A small helical protein offers a binder a difficult surface, where exposed nonpolar side chains lie among charged and polar ones. The binder must cover the former without burying the latter unpaired. The target here is a helix-turn-helix transcriptional regulator from Acidaminococcus, possibly a single domain of it, and the binder is a 120-residue nanobody (VHH). All structures and binding effects in this document are computed, and none is measured.

Target sequence: MRINVYAVLDAMAKKEVNQTALAKKSGVTRQAINNVLKGQKRGVRIDTIGKLAAALDVPPLELIQK

Starting design: QVQLQESGGGLVQAGGSLRLSCAASGRRLTIRGHAWFRQTPGKEREFVAAIIYWGQHDLYADSVKGRLTISRGNAKNTVSLQMNVLKPDDTAVYYCAAFAWMQVLQMNYWGQGTQVTVSS

Backbone model:
């Protein structure tokens, strides 16, 4: 799954959640979050997207690049 | 195509300041936000700061909070990173990213980087 980095950053900024807080809330490591934000070519696991979406209180589809 | 040009890097003494700039240009360009990342040799590129234009939201990594300030630049489609109280640990190549809207597709664009070196 290709992640929409802008959507992730936008949600983090709106919810005032930085990488440390997102890691704590989601159970996703800070390194994995950093890898998501730097926009690697290979996809992100769907369970990772689900955890980030839950922590940011947004639908998972908002975090997927369409 | 979107083109990104970073500037403002250089050598500075610890405790000093630098101001980085990034300009984005291209056809049918609507920039929704910018981000800065940095990379030291042998490490992964890490997030530094982001600015989201709509709603005027910004976000910082813990390591730079209170010392670095991201803001929209004076020129169209520019972003600045004001870097104060610089530490040797801030030495890195700083990369600008831009998030553009082109019709219904959001695109991520990256610059080539600018070197910041902080001497003790």
């Amino acid at each position: 799954m290709r992640i929409n980095v802008y959507a992730v950053l936008d949600a983090m900024a709106k919810k005032e959640v930085n990488q440390t807080a997102l890691a704590k809330k989601s159970g996703v490591t800070r390194q994995a979050i950093n890898n998501v934000l730097k926009g690697q070519k290979r996809g992100v696991r769907i369970d990772t997207i689900g955890k980030l979406a839950a922590a940011l209180d947004v639908p998972p589809l908002e975090l997927i690049q369409k | 195509q979107v083109q990104l040009q970073e500037s403002g890097g250089g050598l500075v003494q610890a405790g000093g300041s630098l101001r980085l700039s990034c300009a984005a240009s291209g056809r049918r360009l609507t920039i929704r936000g910018h981000a800065w990342f940095r990379q030291t040799p042998g490490k992964e590129r890490e997030f530094v700061a982001a600015i989201i234009y709509w709603g005027q939201h910004d976000l910082y990594a813990d390591s730079v909070k209170g010392r670095l300030t991201i803001s929209r630049g004076n020129a169209k489609n520019t972003v600045s990173l004001q870097m104060n109280v610089l530490k040797p640990d801030d030495t890195a190549v700083y990369y600008c990213a831009a998030f553009a809207w082109m019709q219904v597709l959001q695109m991520n664009y990256w610059g080539q980087g600018t070197q910041v070196t902080v001497s003790s």

Residues are numbered sequentially along each chain, not by an antibody scheme. The starting design, which has no reliable modelled position on the target, is the first running best.

## Trial 1: R32→Y

Binder R32 lies in CDR1, and no contacts can yet be assigned to it. The R32→Y variant is dropped, as it is predicted to bind worse. Its placement is also uncertain, so contacts cannot explain the cost of trading a flexible cation for an aromatic ring.

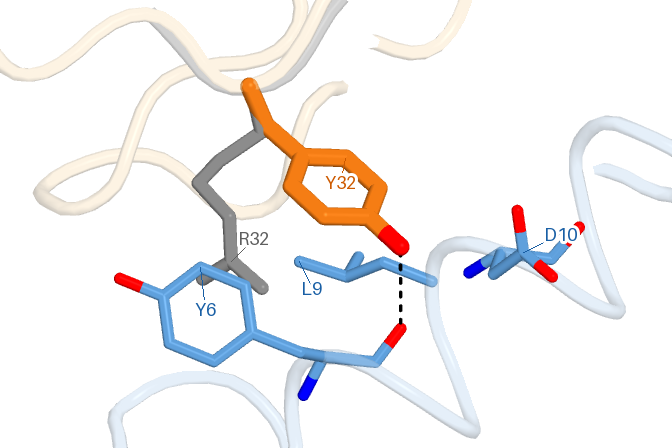
R32→Y near target Y6, L9 and D10, with the old binder laid onto the new pose (old side chain gray, new one orange, target residues blue). Only one of the repeated predictions is pictured each time, with dashes for its possible hydrogen bonds; only those that persist from model to model count as bonds in the text.

## Trial 2: I52→W

Binder I52, in CDR2, likewise has no assignable partners. The I52→W variant's predicted grip on the target is looser than before, and the starting design stays. The larger side chain brings no dependable binding mode, leaving the cause open.

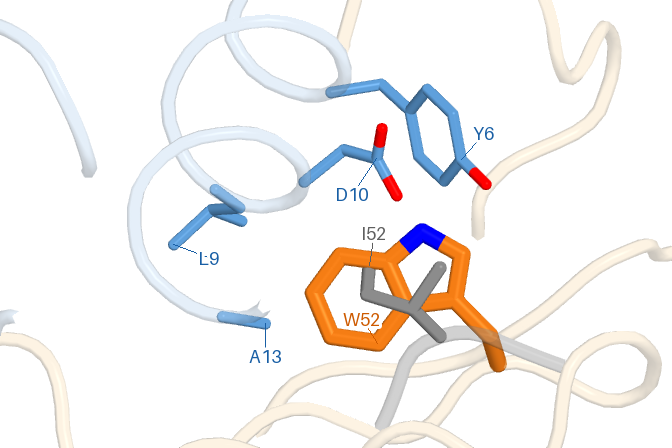
I52→W with target Y6, L9, D10 and A13.

## Trial 3: F99→Y

This change adds a hydroxyl to binder F99 in CDR3, whose contacts are undefined. Against the running best, the predicted advantage goes to F99→Y, which is carried forward. The complex now has a credible arrangement, with Y99 resting against target V5, Y6 and L9. The ring suits this nonpolar helical patch, and the hydroxyl may make its partly exposed edge more compatible with water, although no hydrogen bond to the target appears.

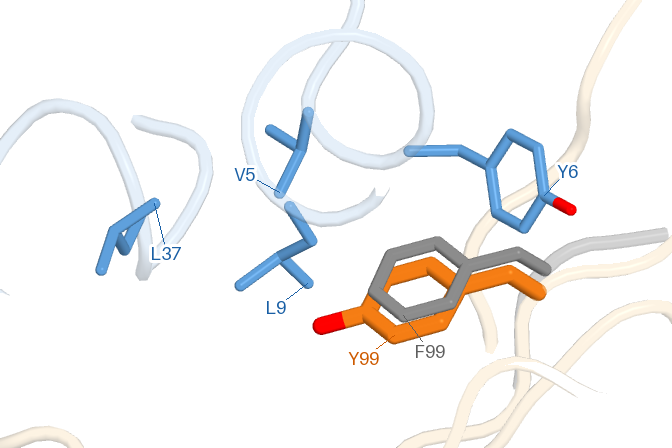
F99→Y with target V5, Y6, L9 and L37.

## Trial 4: Q106→P

Binder Q106, in CDR3, lies against target Y6 and forms a backbone hydrogen bond to target Q65. The Q106→P variant is predicted to bind far worse and is discarded. It can no longer be placed with confidence. Proline restricts the backbone and lacks an amide hydrogen, so it may distort the loop that also carries Y99.

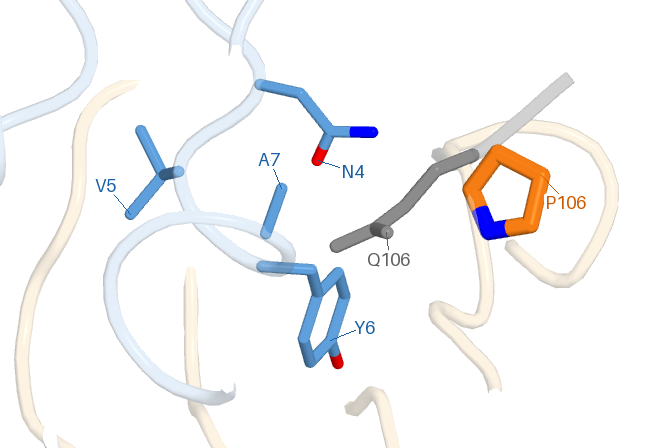
Q106→P with target N4, V5, Y6 and A7.

## Trial 5: H57→R

In CDR2, binder H57 contacts target A13 and K14. The modelled grip of H57→R is tighter than before, and it becomes the running best. R57 keeps both partners. Elsewhere, binder R32 gains a backbone hydrogen bond to target Y6, while binder D62 loses a hydrogen bond to target T20. Arginine can lay its aliphatic stem along the helix, and its charge may suit nearby target D10, though no salt bridge is seen.

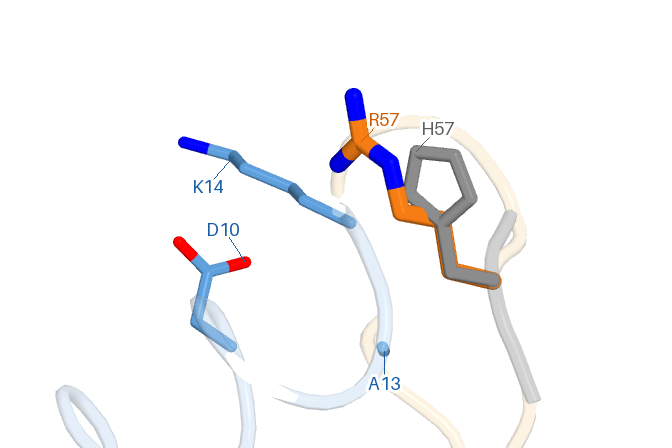
H57→R with target D10, A13 and K14.

## Trial 6: R57→W

Tryptophan replaces binder R57, which lies over target A13 and K14. The prediction favors the running best by a wide margin, and R57 stays. The variant has no well-defined placement. A rigid, uncharged indole is probably a poor substitute for a cation that can bend along this partly charged surface.

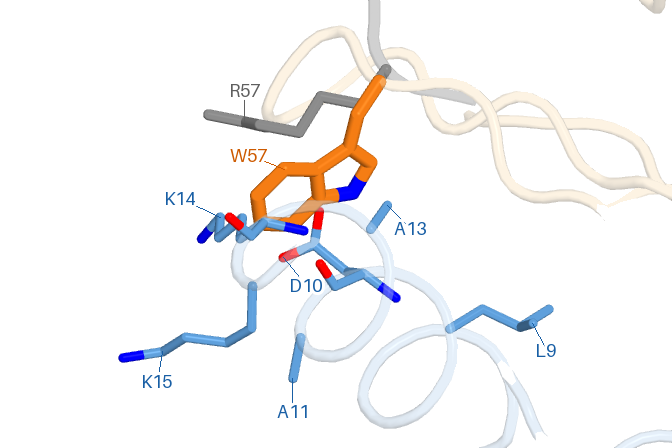
R57→W laid onto the earlier design's pose, with target L9, D10, A11, A13, K14 and K15.

## Trial 7: D58→T

Binder D58, in CDR2, only grazes target A13. The D58→T variant is a keeper, predicted to bind better. T58 makes no persistent contact with the target, and two backbone hydrogen bonds disappear, from binder R32 to target Y6 and from binder Q106 to target Q65. The contacts therefore do not explain the gain. Removing a negative charge, or favoring an extended backbone with a β-branched residue, might help indirectly.

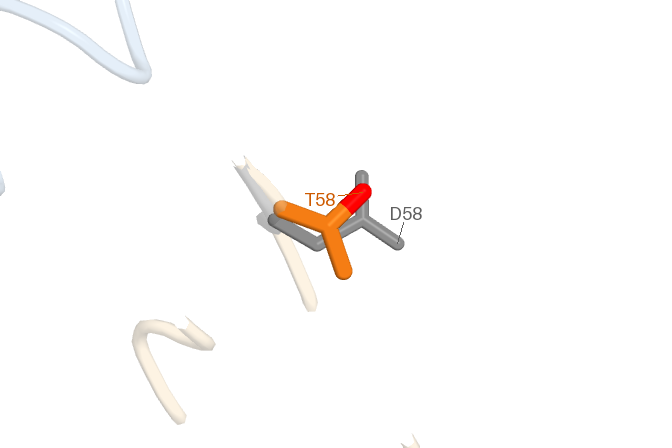
D58→T, with no target residue close enough to be drawn.

## Trial 8: L59→M

Binder L59, in CDR2, nestles against target M12, A13 and N18. The L59→M variant's computed hold is much looser than before, so leucine is retained. M59 still reaches M12 and N18 but loses A13, and the return of binder Q106's backbone bond to target Q65 does not compensate. The two side chains are similar in size, which suggests that leucine's branched shape matters.

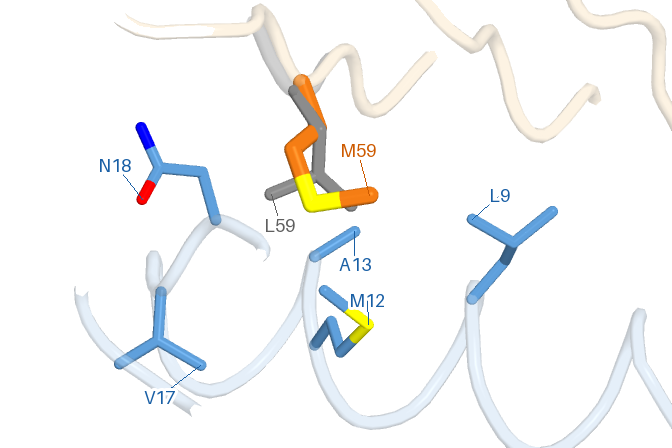
L59→M with target L9, M12, A13, V17 and N18.

## Trial 9: L105→I

Binder L105, in CDR3, has no lasting contact with the target. L105→I and the running best roughly tie in predicted binding, and the change is not adopted. I105 also stays clear of the target, although binder Q106 recovers its backbone bond to target Q65. Moving a methyl branch presumably matters little outside the packed interface.

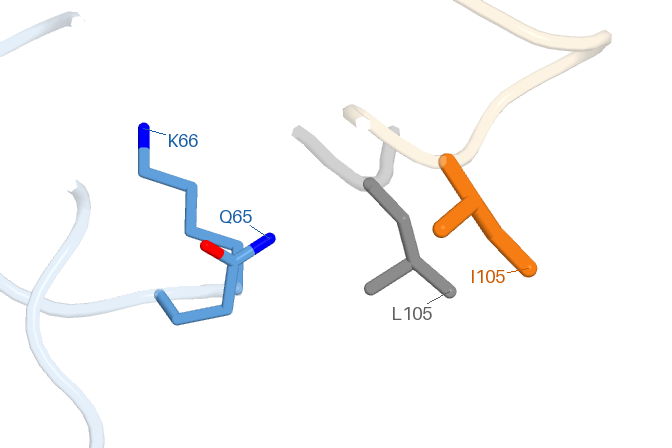
L105→I with target Q65 and K66.

## Trial 10: L59→G

Glycine removes the side chain with which binder L59 covers target M12, A13 and N18. The L59→G variant is dropped, with far worse predicted binding and no reliable docking position. The likely causes are lost nonpolar packing and a more flexible backbone. Together with L59→M, this points to a need for both volume and shape.

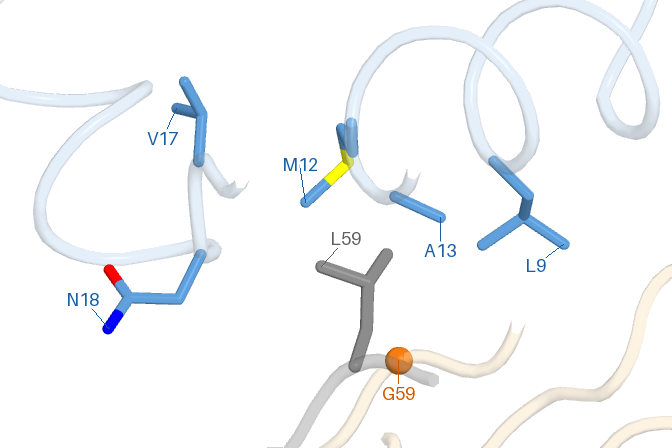
L59→G with target L9, M12, A13, V17 and N18.

## Trial 11: I52→W

This change is now made in a design where binder I52 sits against target Y6, L9 and D10. The variant's predicted grip is far looser than before, and I52 is kept. The model no longer settles on a binding mode. Isoleucine apparently fits closely against the helix, where an indole could force the surfaces apart.

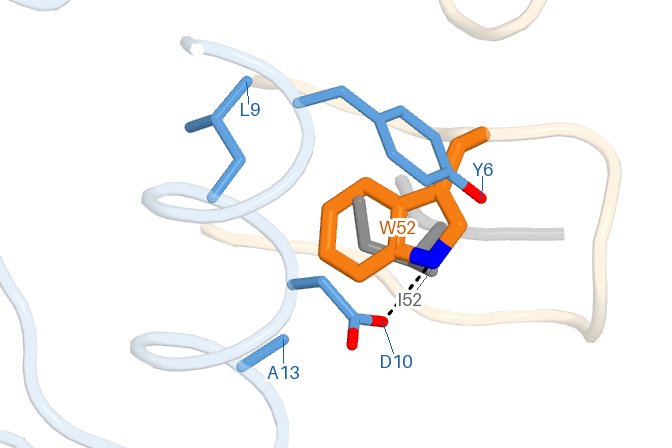
I52→W with target Y6, L9, D10 and A13.

## Trial 12: L105→N

A polar amide replaces binder L105, which has no regular partner on the target. In predicted binding, L105→N is about level with the running best, which stands. N105 finds no steady partner either, and binder Q106 again bonds to target Q65 through the backbone. Hydrophobicity seems unnecessary at position 105.

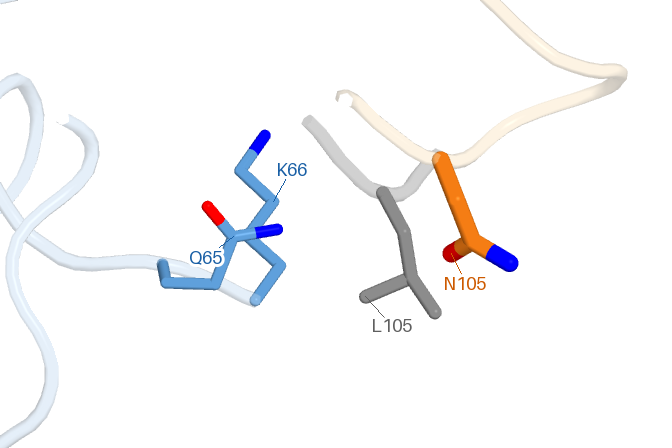
L105→N with target Q65 and K66.

## Trial 13: I52→Y

Tyrosine takes the place of binder I52 and its contacts with target Y6, L9 and D10. The I52→Y variant is expected to bind far worse and is set aside. As with tryptophan, its position on the target is uncertain. Even a single aromatic ring may be too long or too flat for this space.

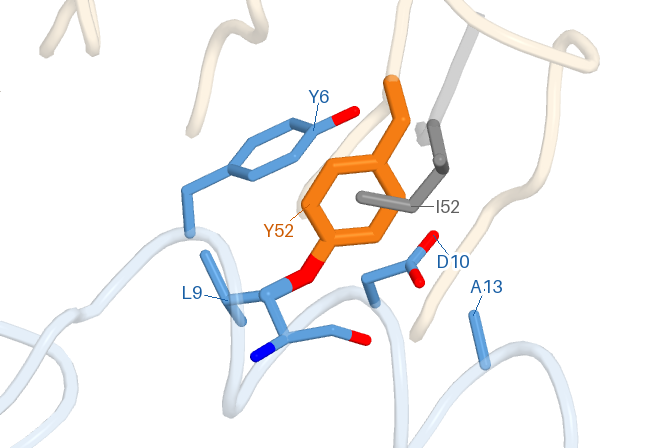
I52→Y with target Y6, L9, D10 and A13.

## Trial 14: A50→L

Binder A50, in CDR2, presents its methyl group to target L9. The modelled grip of A50→L is much weaker than before, and alanine remains. No trustworthy complex emerges. Target L9 is also contacted by binder I52 and Y99, so three extra carbons probably crowd an occupied space.

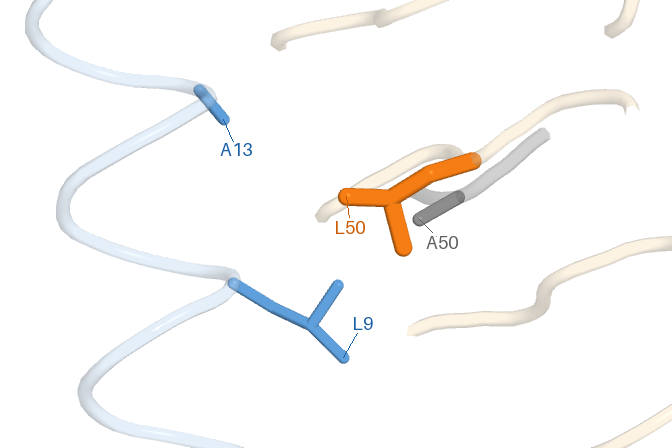
A50→L with target L9 and A13.

## Trial 15: R57→S

This change shortens and neutralizes binder R57, which covers target A13 and K14. The running best holds a large predicted advantage over R57→S and is retained. S57 only skims those two residues, and binder Y60 loses its backbone hydrogen bond to target N18. Serine supplies neither reach nor charge, and the neighboring segment may loosen as a result.

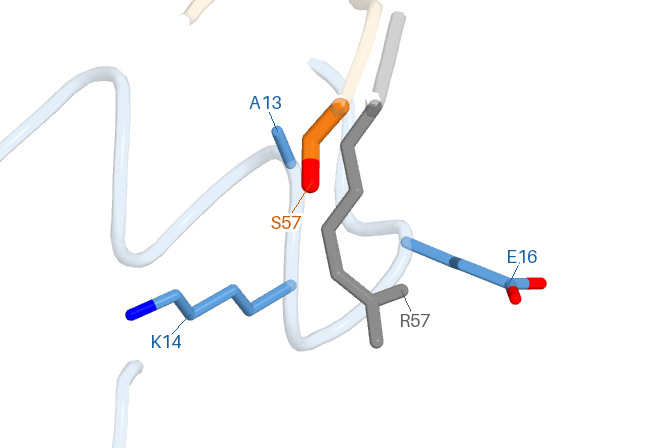
R57→S with target A13, K14 and E16.

## Trial 16: R57→K

Lysine replaces binder R57 at its contact with target A13 and K14. The R57→K variant gives no clear gain or loss in predicted binding, so arginine stays. K57 merely brushes A13, while binder Q106 regains its backbone bond to target Q65. Because lysine does about as well with less packing, a long, flexible cation may be what sets both residues above histidine, serine and tryptophan. Target D10 and E16 offer negative charge nearby.

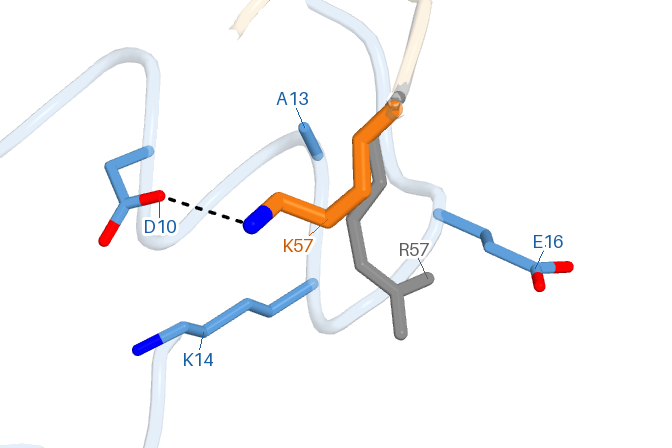
R57→K with target D10, A13, K14 and E16.

## Trial 17: L105→W

Tryptophan adds bulk at binder L105, which makes no sustained target contact. The variant's predicted grip is hardly tighter or looser than before, and the running best is unchanged. W105 just reaches target K66, the last residue of the chain, probably burying too little surface to matter.

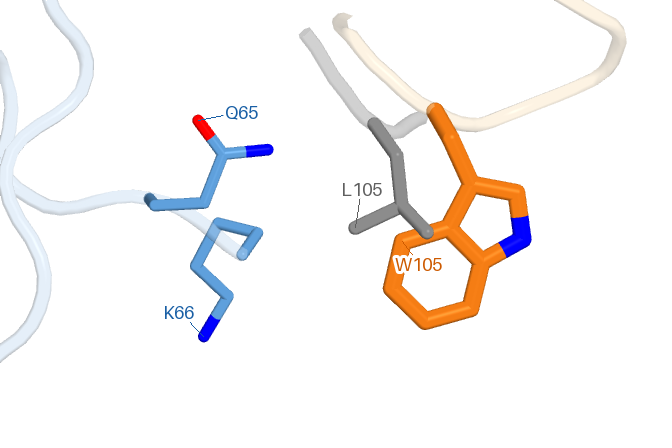
L105→W with target Q65 and K66.

## The resulting design

The best design overall carries F99→Y, H57→R and D58→T. It is predicted to bind far better than the starting design, and its modelled interface is of moderate confidence.

Final design: QVQLQESGGGLVQAGGSLRLSCAASGRRLTIRGHAWFRQTPGKEREFVAAIIYWGQRTLYADSVKGRLTISRGNAKNTVSLQMNVLKPDDTAVYYCAAYAWMQVLQMNYWGQGTQVTVSS

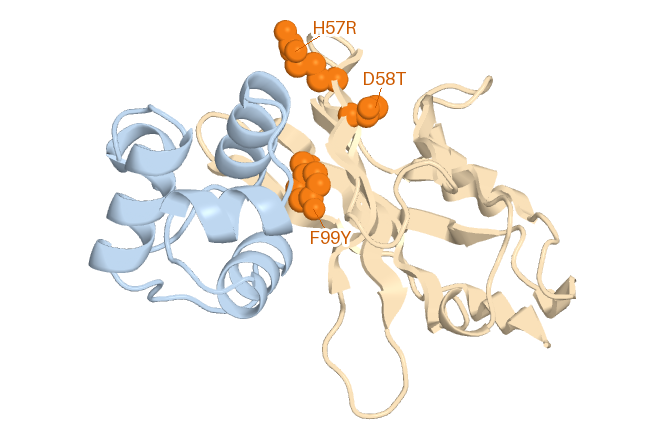
The whole final complex, with the target pale blue, the binder pale orange and side chains that differ from the start as orange spheres.

## What the target asks of a binder

Part of the modelled interface comes from framework residues that no trial varies. Binder F47 contacts target L9, Q19 and L37, binder F37 meets L37 and K38, and W110 also lies against K38. Binder E44 and E46 form salt bridges with target K38 and R30, respectively. Backbone hydrogen bonds link binder R45 and F47 to target N34, which with the bonds from binder Y60 and D62 to target N18 adds polar anchoring.

In the loops, the predictions favor close-fitting cover for the target helix from V5 to K14. That means tyrosine at binder position 99, small alanine at 50, compact isoleucine at 52 and branched leucine at 59. They favor a long, positively charged side chain at 57, threonine over aspartate at 58 and, on weaker evidence, arginine over tyrosine at 32. Position 105 tolerates aliphatic, polar and aromatic residues, and the backbone bond from binder Q106 to target Q65 appears dispensable. The predictions argue against extra bulk at 50, aromatic rings at 52, serine or tryptophan at 57, methionine or glycine at 59, and proline at 106.